The binder covers a surface rich in aromatic side chains on a DUF192 domain-containing protein from Enterocloster, spanning a short helix and several neighbouring loops. All structures and binding outcomes here are computer predictions, not measurements.

Target sequence: MVYQLYDEQNRTKLLERVGLADDFWLRFLGLMGRSHLPKGEGLFLKKVGSVHTCFMRFTIQVIYLDRDYRVIAKEVLQPWRCGKLYKRAAHVLETGITDGDNIHIDMILRLESCN

Starting binder, a 90-residue minibinder: DLEKKNEEDAERILEIIKEDSREYMEKNGASGEEVLELIRRIFEIKMGDIEEDLEENEEDEDNPDEAKPKAKSQTKALIKLFKKLEELFQ

In silico complex, binder last:
């Protein structure tokens, strides 16, 4: 299922095509095996508080969300790195660097299905 | 056929890990033991994820009876995956 990502507060679209990883194996797989992440695409990892980029092939922007989908932290991770630990992180959004630069601390994010 | 689905998912991840680990070791001069250490840490994290999912699913009134069998099947597949990776890098 493909989703669009919005800034809930300003009701602006941030990403056009976001995959949802809401299942154990989808969260484990993440972006492993992919060569890149096109502009406007991302992966939303539900119920994930920490990430690593082991077995990844490209650099990503990691956006940490609390349980209310508020952006609490961001970091750029090269392949084969571990993300920082944030106690309040409940979900993670992974994007390309440029797309992630448009997502700011304290934004509240919302996924909408493309139906 | 929950057990078959979990095994298929785990096998896909295994093949990606095999290929990417070989390339990482070659490019960085890393030993198999260094890669295995990373895999052990990932395994611990993923075991914790299964346990956390179990707790949440048991509180879900829609499908509470499915939570424990699902977690058991996921755990079995994950352990099998990790054992295969240990053999590969030892």
């Amino acid at each position: 299922m493909v989703y669009q990502l919005y800034d809930e507060q300003n009701r602006t679209k941030l990403l056009e095509r976001v995959g949802l990883a809401d299942d154990f194996w989808l969260r484990f797989l993440g972006l492993m095996g992919r060569s890149h992440l096109p502009k406007g695409e991302g992966l939303f990892l539900k119920k994930v508080g920490s990430v690593h980029t082991c077995f990844m092939r490209f650099t990503i922007q990691v956006i940490y969300l609390d349980r209310d989908y508020r952006v609490i932290a961001k970091e750029v991770l090269q392949p084969w790195r571990c993300g920082k630990l944030y106690k309040r992180a409940a979900h993670v959004l992974e994007t390309g660097i440029t797309d992630g630069d448009n997502i700011h601390i304290d934004m509240i994010l919302r996924l909408e299905s493309c139906n | 056929d929950l057990e078959k689905k979990n095994e298929e998912d785990a096998e896909r991840i295994l093949e990606i890990i095999k290929e990417d680990s070989r390339e990482y070791m070659e490019k960085n001069g890393a030993s198999g033991e260094e890669v295995l250490e990373l895999i052990r840490r990932i395994f611990e994290i993923k075991m914790g994820d299964i346990e956390e999912d179990l707790e949440e699913n048991e509180e879900d009134e829609d499908n509470p009876d499915e939570a424990k069998p699902k977690a058991k099947s996921q755990t079995k597949a994950l352990i099998k995956l990790f054992k295969k990776l240990e053999e590969l890098f030892q």

The target's helix presents Phe24, Trp25, Arg27, Phe28 and Leu29, while its loops supply Met32, Lys47, His52, Cys54, Phe55, Arg57 and Trp80. Three binder helices meet this surface. Each step makes replacements in the parent, the best design so far, and is compared with it.

## Step 1

D20Q/D53M is predicted to impair binding. On helix 1, Gln20 trades aspartate's salt bridge with target Arg57 for a hydrogen bond, although binder Glu23 picks up the pairing. On helix 2, Met53 loses the bridge to target Arg27, an unreplaced loss that may explain the result. The parent stays.

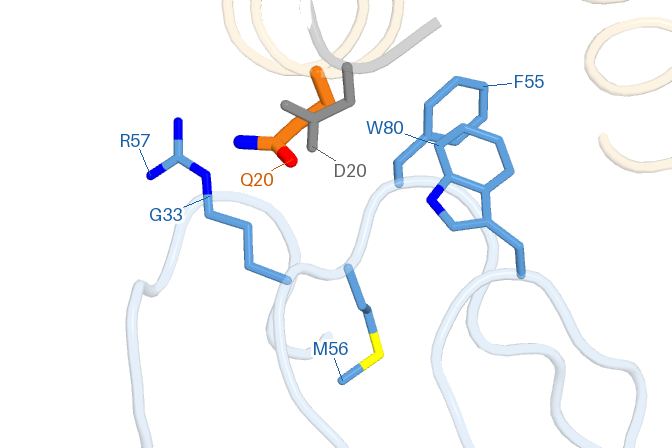
D20Q, with the old side chain gray, the new one orange, and target residues including Phe55 and Arg57 blue. These views use one predicted model apiece and draw its polar contacts as dashes; only those that persist from model to model count as bonds in the text.

## Step 2

With I16V/Q74R, the design is expected to be a much weaker binder and is dropped. No reliable complex emerges, so explanations are tentative. Valine shortens a side chain that reached target Met32 and Gly33, and arginine brings charge beside target Phe24.

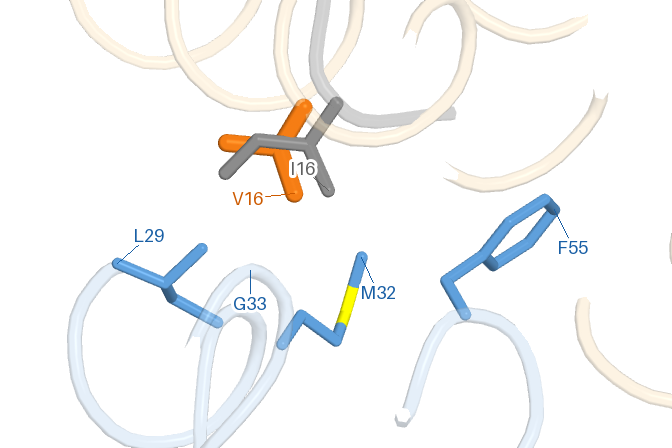
I16V with target Leu29, Met32, Gly33 and Phe55.

## Step 3

N6D/A10G/L78W is predicted to impair binding severely, and the parent stands. The binder's placement becomes uncertain. Asn6 and Ala10 both met target Trp25, the former through a hydrogen bond, and Leu78 lay against target Phe28. Glycine may loosen helix 1, or tryptophan may crowd the site.

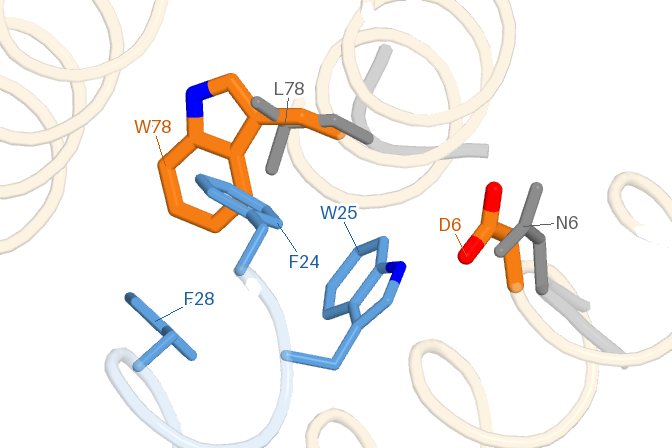
L78W and N6D with target Phe24, Trp25 and Phe28.

## Step 4

D9T/E56P is expected to be a far weaker binder and is set aside. Asp9 touched target Trp25, and Glu56 paired with target Lys47. Proline removes that charge and may disrupt helix 2, but without a dependable modelled complex, neither replacement can be singled out.

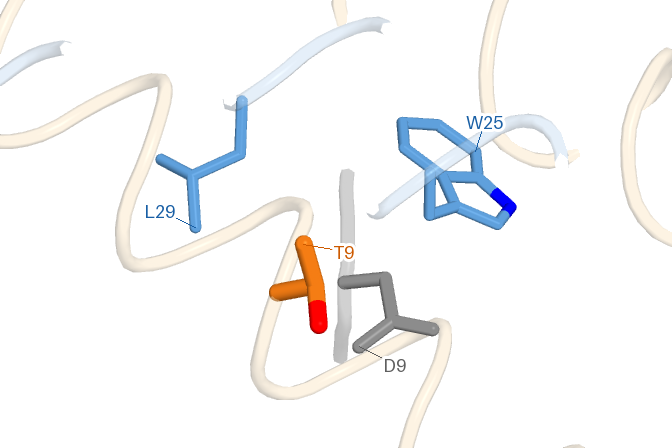
D9T with target Trp25 and Leu29.

## Step 5

I17M/D20M is predicted to improve binding and becomes the parent. Met17 keeps target Phe55 but lets go of Met32. Met20 spreads over target Phe55, Met56 and Arg57, while binder Glu19 and Glu23 take over the salt bridging to Arg57. A flexible nonpolar chain plausibly suits this loop when neighbours handle the charge.

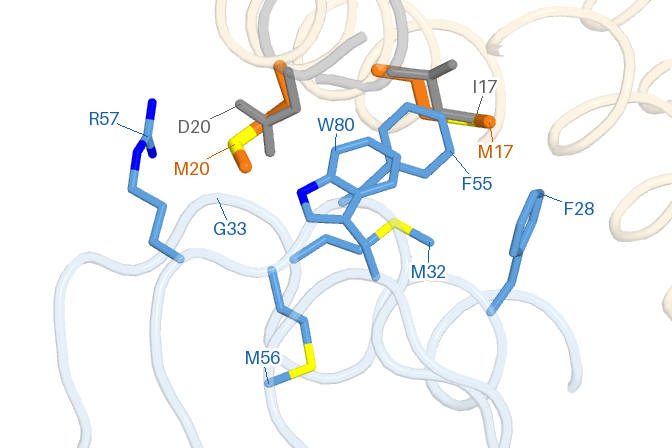
D20M and I17M with target residues including Met32, Phe55, Met56 and Arg57.

## Step 6

For S21N/L81V, the prediction is a much weaker binder, so the parent remains. Asn21 meets target Phe55 more fully than serine did. On helix 3, however, the shorter Val81 no longer reaches target Phe28, and binder Ile42 also loses that ring. Binder Phe82 gains it, perhaps too little compensation.

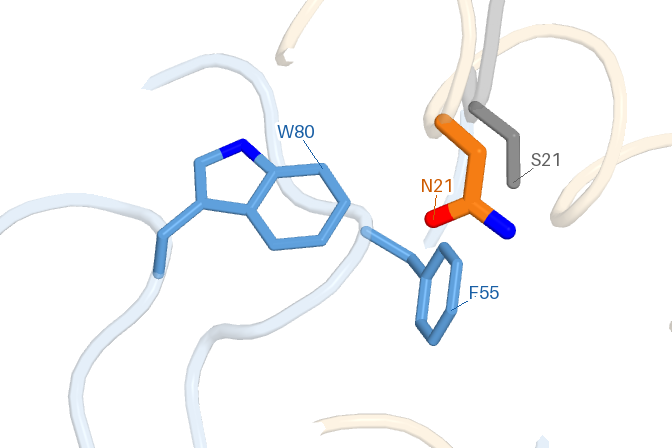
S21N with target Phe55 and Trp80.

## Step 7

Y24K/I42V is expected to be a stronger binder and is carried forward. Lys24 lies against target Trp80 as tyrosine did, an arrangement that could allow a cation–aromatic attraction. Val42 retains target Phe28, His52 and Cys54 but gives up Phe55 in this model, and binder Phe82 gains Phe28. Neither replacement's contribution is isolated.

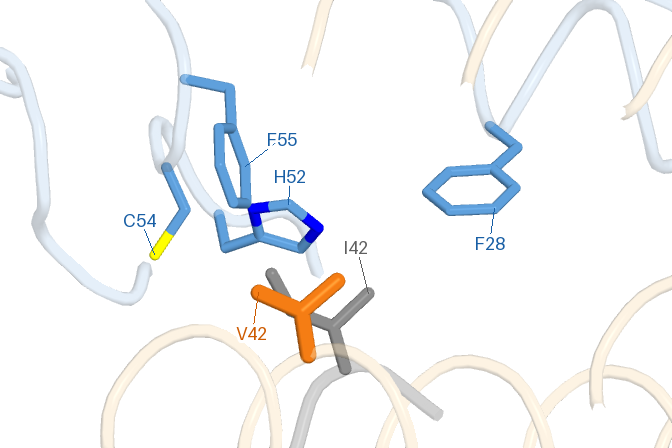
I42V with target Phe28, His52, Cys54 and Phe55.

## Step 8

D1S/L38H/R41M is predicted to improve binding, giving a new parent. Position 1 stays clear of the target. His38 meets target Cys54 as well as Trp80, and Met41 settles against target Cys82, which arginine only grazed. Closer coverage of these cysteines by uncharged side chains is a plausible cause.

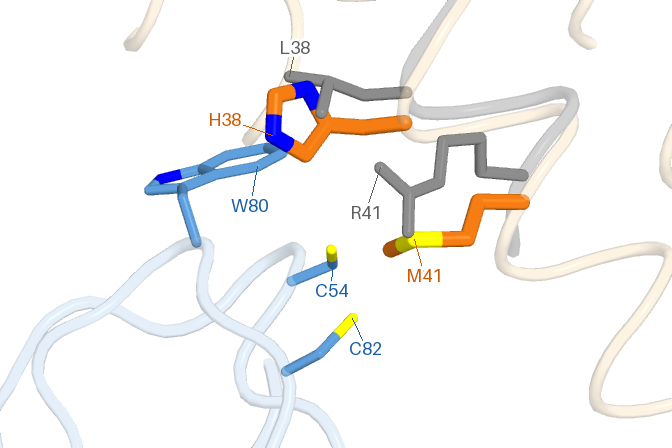
L38H and R41M with target Cys54, Trp80 and Cys82.

## Step 9

E23K/V42Q/F82I is expected to be a far weaker binder and is discarded. The model cannot place it reliably. Lys23 reverses a charge that paired with target Arg57, Gln42 puts an amide in a largely nonpolar site, and Ile82 removes a ring that met target Phe28. Any of these could contribute.

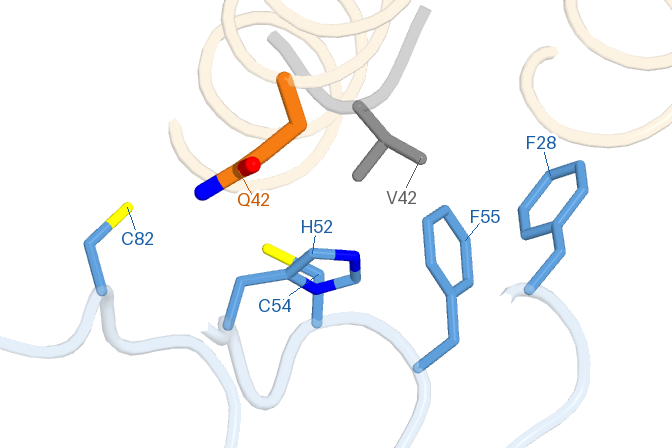
V42Q laid onto the parent's pose, with target Phe28, His52, Cys54, Phe55 and Cys82.

## Step 10

A10I/K24V is predicted to impair binding sharply, leaving the parent in place. Ile10 and Val24 still touch target Trp25 and Trp80, respectively. Elsewhere on helix 1, Asn6 loses its packing with target Trp25, Ile16 leaves target Met32, and Glu19 unpairs from target Arg57. The branched replacements may shift the whole helix.

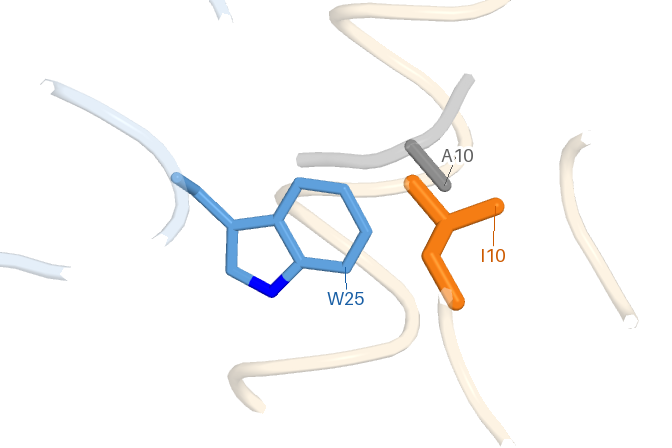
A10I with target Trp25.

## Step 11

I13L/I39V/K46L is expected to be a weaker binder and is not kept. All keep their target partners: Trp25, Phe28 and Leu29 for Leu13, Phe55 for Val39, and Phe24 and Phe28 for Leu46. Binder Val42 loses target Phe28 while binder Val35 gains target Trp80, so the contacts offer no clear explanation.

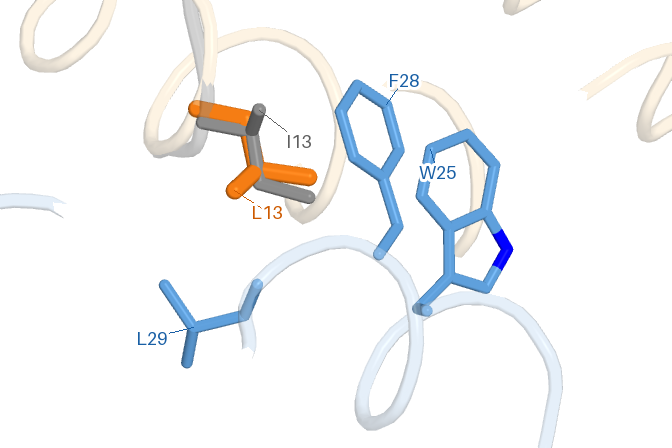
I13L with target Trp25, Phe28 and Leu29.

## Step 12

M20Y/V42F/F82P is predicted to impair binding greatly, and the parent holds. Tyr20 adds hydrogen bonds to target Trp80 and the Met56 backbone, and Phe42 keeps valine's partners. But Pro82 abandons target Phe28, and binder Glu19, Lys24 and His38 lose target Arg57, Trp80 and Cys54, respectively. The large rings may displace their neighbours, while proline may distort helix 3.

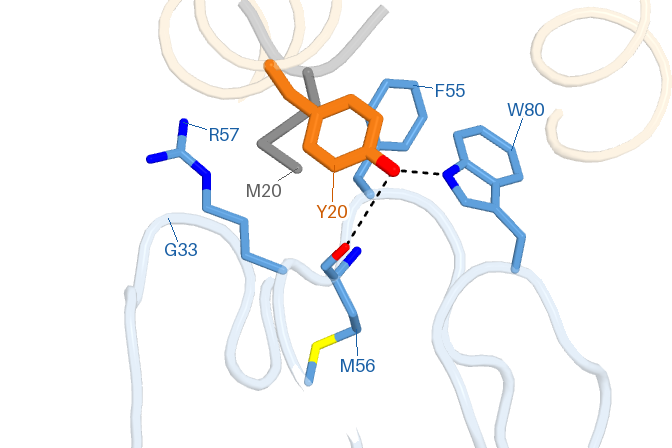
M20Y with target Gly33, Phe55, Met56, Arg57 and Trp80.

## Step 13

With R12I/M20D/I39W, a much weaker binder is expected, and the variant is dropped. No trustworthy complex is obtained. Arg12 only brushed target Leu29. Asp20 restores the starting residue, now beside the glutamates serving target Arg57, and Trp39 may be too bulky where isoleucine met target Phe55.

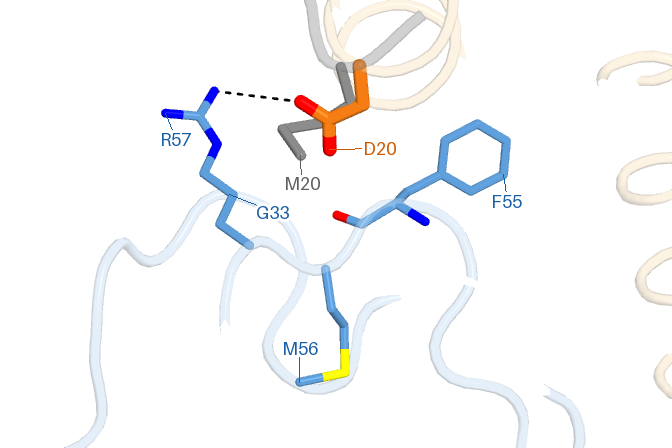
M20D with target Gly33, Phe55, Met56 and Arg57.

## Step 14

D49Q/L81M leaves predicted binding about the same, so the parent is retained. Gln49 only skims target Phe24, Arg27 and Ser50, where aspartate rested against Phe24. Met81 preserves the contact with target Phe28 that valine lost in step 6, suggesting that reach matters more here than exact shape.

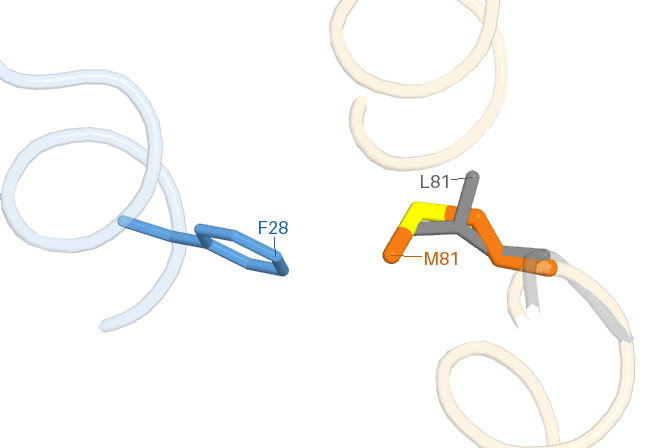
L81M with target Phe28.

## Step 15

N6W/K24I/A77V is expected to be a far weaker binder and is set aside. Trp6 turns to target Phe24, retaining a backbone hydrogen bond to Trp25. Val77 and Ile24 still meet target Trp25 and Trp80, respectively. As in step 10, binder Ile16 and Glu19 lose their partners. Both steps add bulk near Trp25 and remove Lys24, so either could be responsible.

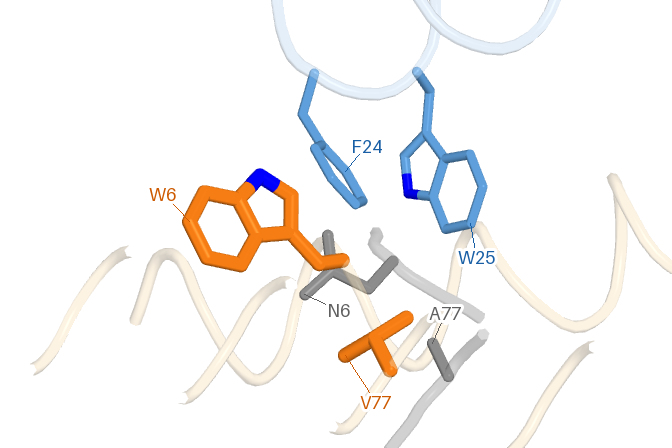
N6W and A77V with target Phe24 and Trp25.

## Step 16

V42T/I50M/L78I is predicted to impair binding markedly, and the parent continues. Thr42 keeps only target His52, losing Phe28, Cys54 and Phe55. Met50 gains target Phe28 and Ile78 gains target Trp25, but binder Leu81 loses Phe28. Together with step 9, this hints that position 42 tolerates polarity poorly.

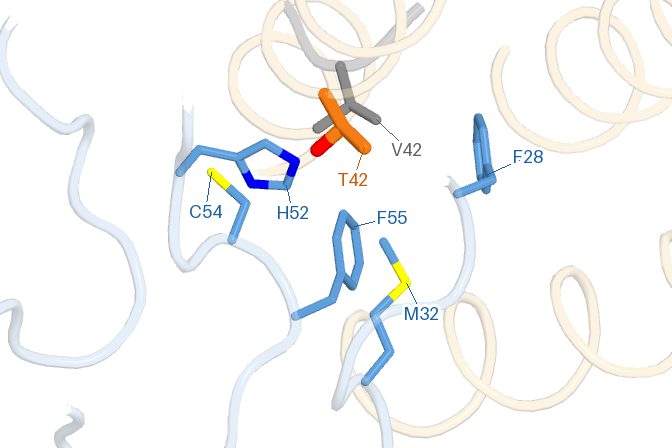
V42T with target Phe28, Met32, His52, Cys54 and Phe55.

## Step 17

I45M/D60E makes little difference to predicted binding and is not adopted. Met45 touches target His52 as isoleucine did. The longer Glu60 forms a new salt bridge with target Lys47, which may be worth little at the solvent-exposed edge.

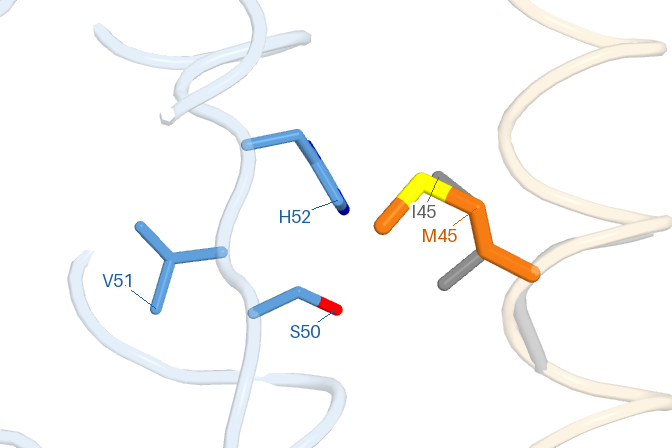
I45M with target Ser50, Val51 and His52.

## Step 18

I45M/Q74E is expected to bind about as well as the parent, which stays. Here Met45 reaches target Val51 as well as His52, and Glu74 keeps glutamine's contact with target Phe24. The extra reach and added charge bring no evident net benefit.

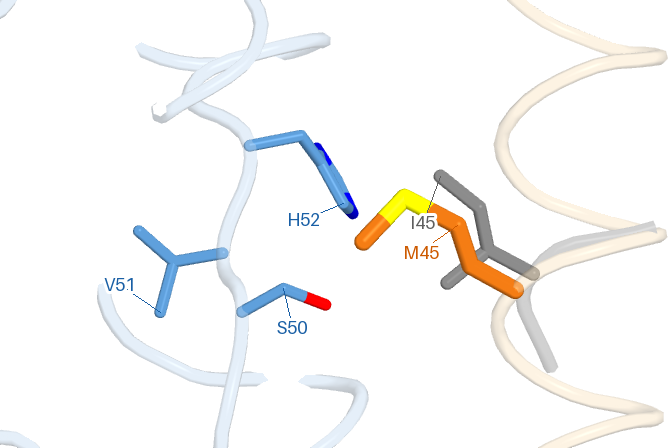
I45M beside target Ser50, Val51 and His52.

## Step 19

D9A/I45M/K46G is predicted to improve binding and becomes the parent. Ala9 keeps target Trp25 without holding a charge against it, and Met45 meets target Val51 and His52. Gly46 nearly vacates target Phe24 and Phe28, while binder Asp49 gains a salt bridge with target Arg27. Removing lysine may free Asp49 for that pairing. Since I45M brought no net gain in steps 17 and 18, the other replacements, or the combination, probably account for the improvement.

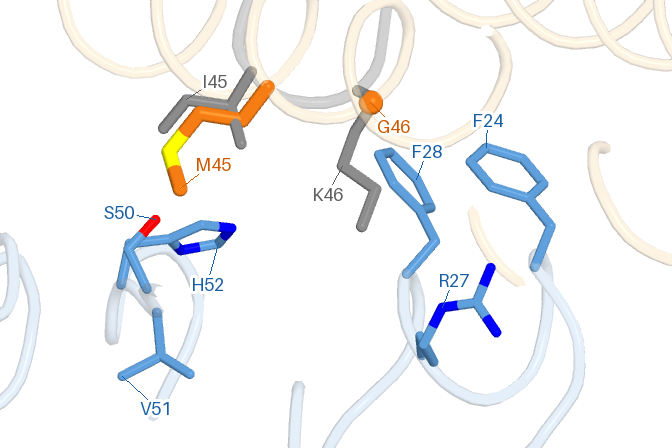
I45M and K46G with target Phe24, Arg27, Phe28, Val51 and His52.

## What the target wants

The best design comes from step 19 and is expected to be a much stronger binder than the start, with a confidently modelled interface. It carries D1S/D9A/I17M/D20M/Y24K/L38H/R41M/I42V/I45M/K46G.

Final binder: SLEKKNEEAAERILEIMKEMSREKMEKNGASGEEVLEHIRMVFEMGMGDIEEDLEENEEDEDNPDEAKPKAKSQTKALIKLFKKLEELFQ

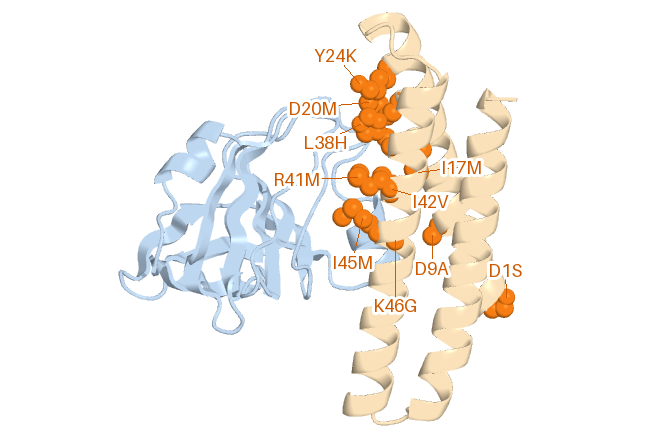
The final complex, with the target pale blue, the binder pale orange and side chains that differ from the start as orange spheres.

The predictions favor a snug, mostly nonpolar centre, although every replacement was made alongside others, so individual preferences are inferred. Around target Trp25, they favor small residues at binder positions 9, 10 and 77, with Asn6 providing a hydrogen bond. Target Phe28 and Phe55 are covered by the binder's hydrophobic Ile13, Met17, Ile39, Val42, Leu78 and Phe82, and target Phe24 by Ile50. Flexible methionines at 20, 41 and 45 fit the target's loops, while Lys24 and His38 flank target Trp80.

At the rim, the predictions favor acidic binder residues: Glu19 and Glu23 for target Arg57, Asp49 and Asp53 for target Arg27, and Glu56 for target Lys47. They argue against added bulk near target Trp25, polar or large side chains at binder position 42, proline in the helices, and removing a salt bridge without a substitute. Extra contacts alone do not ensure better predicted binding.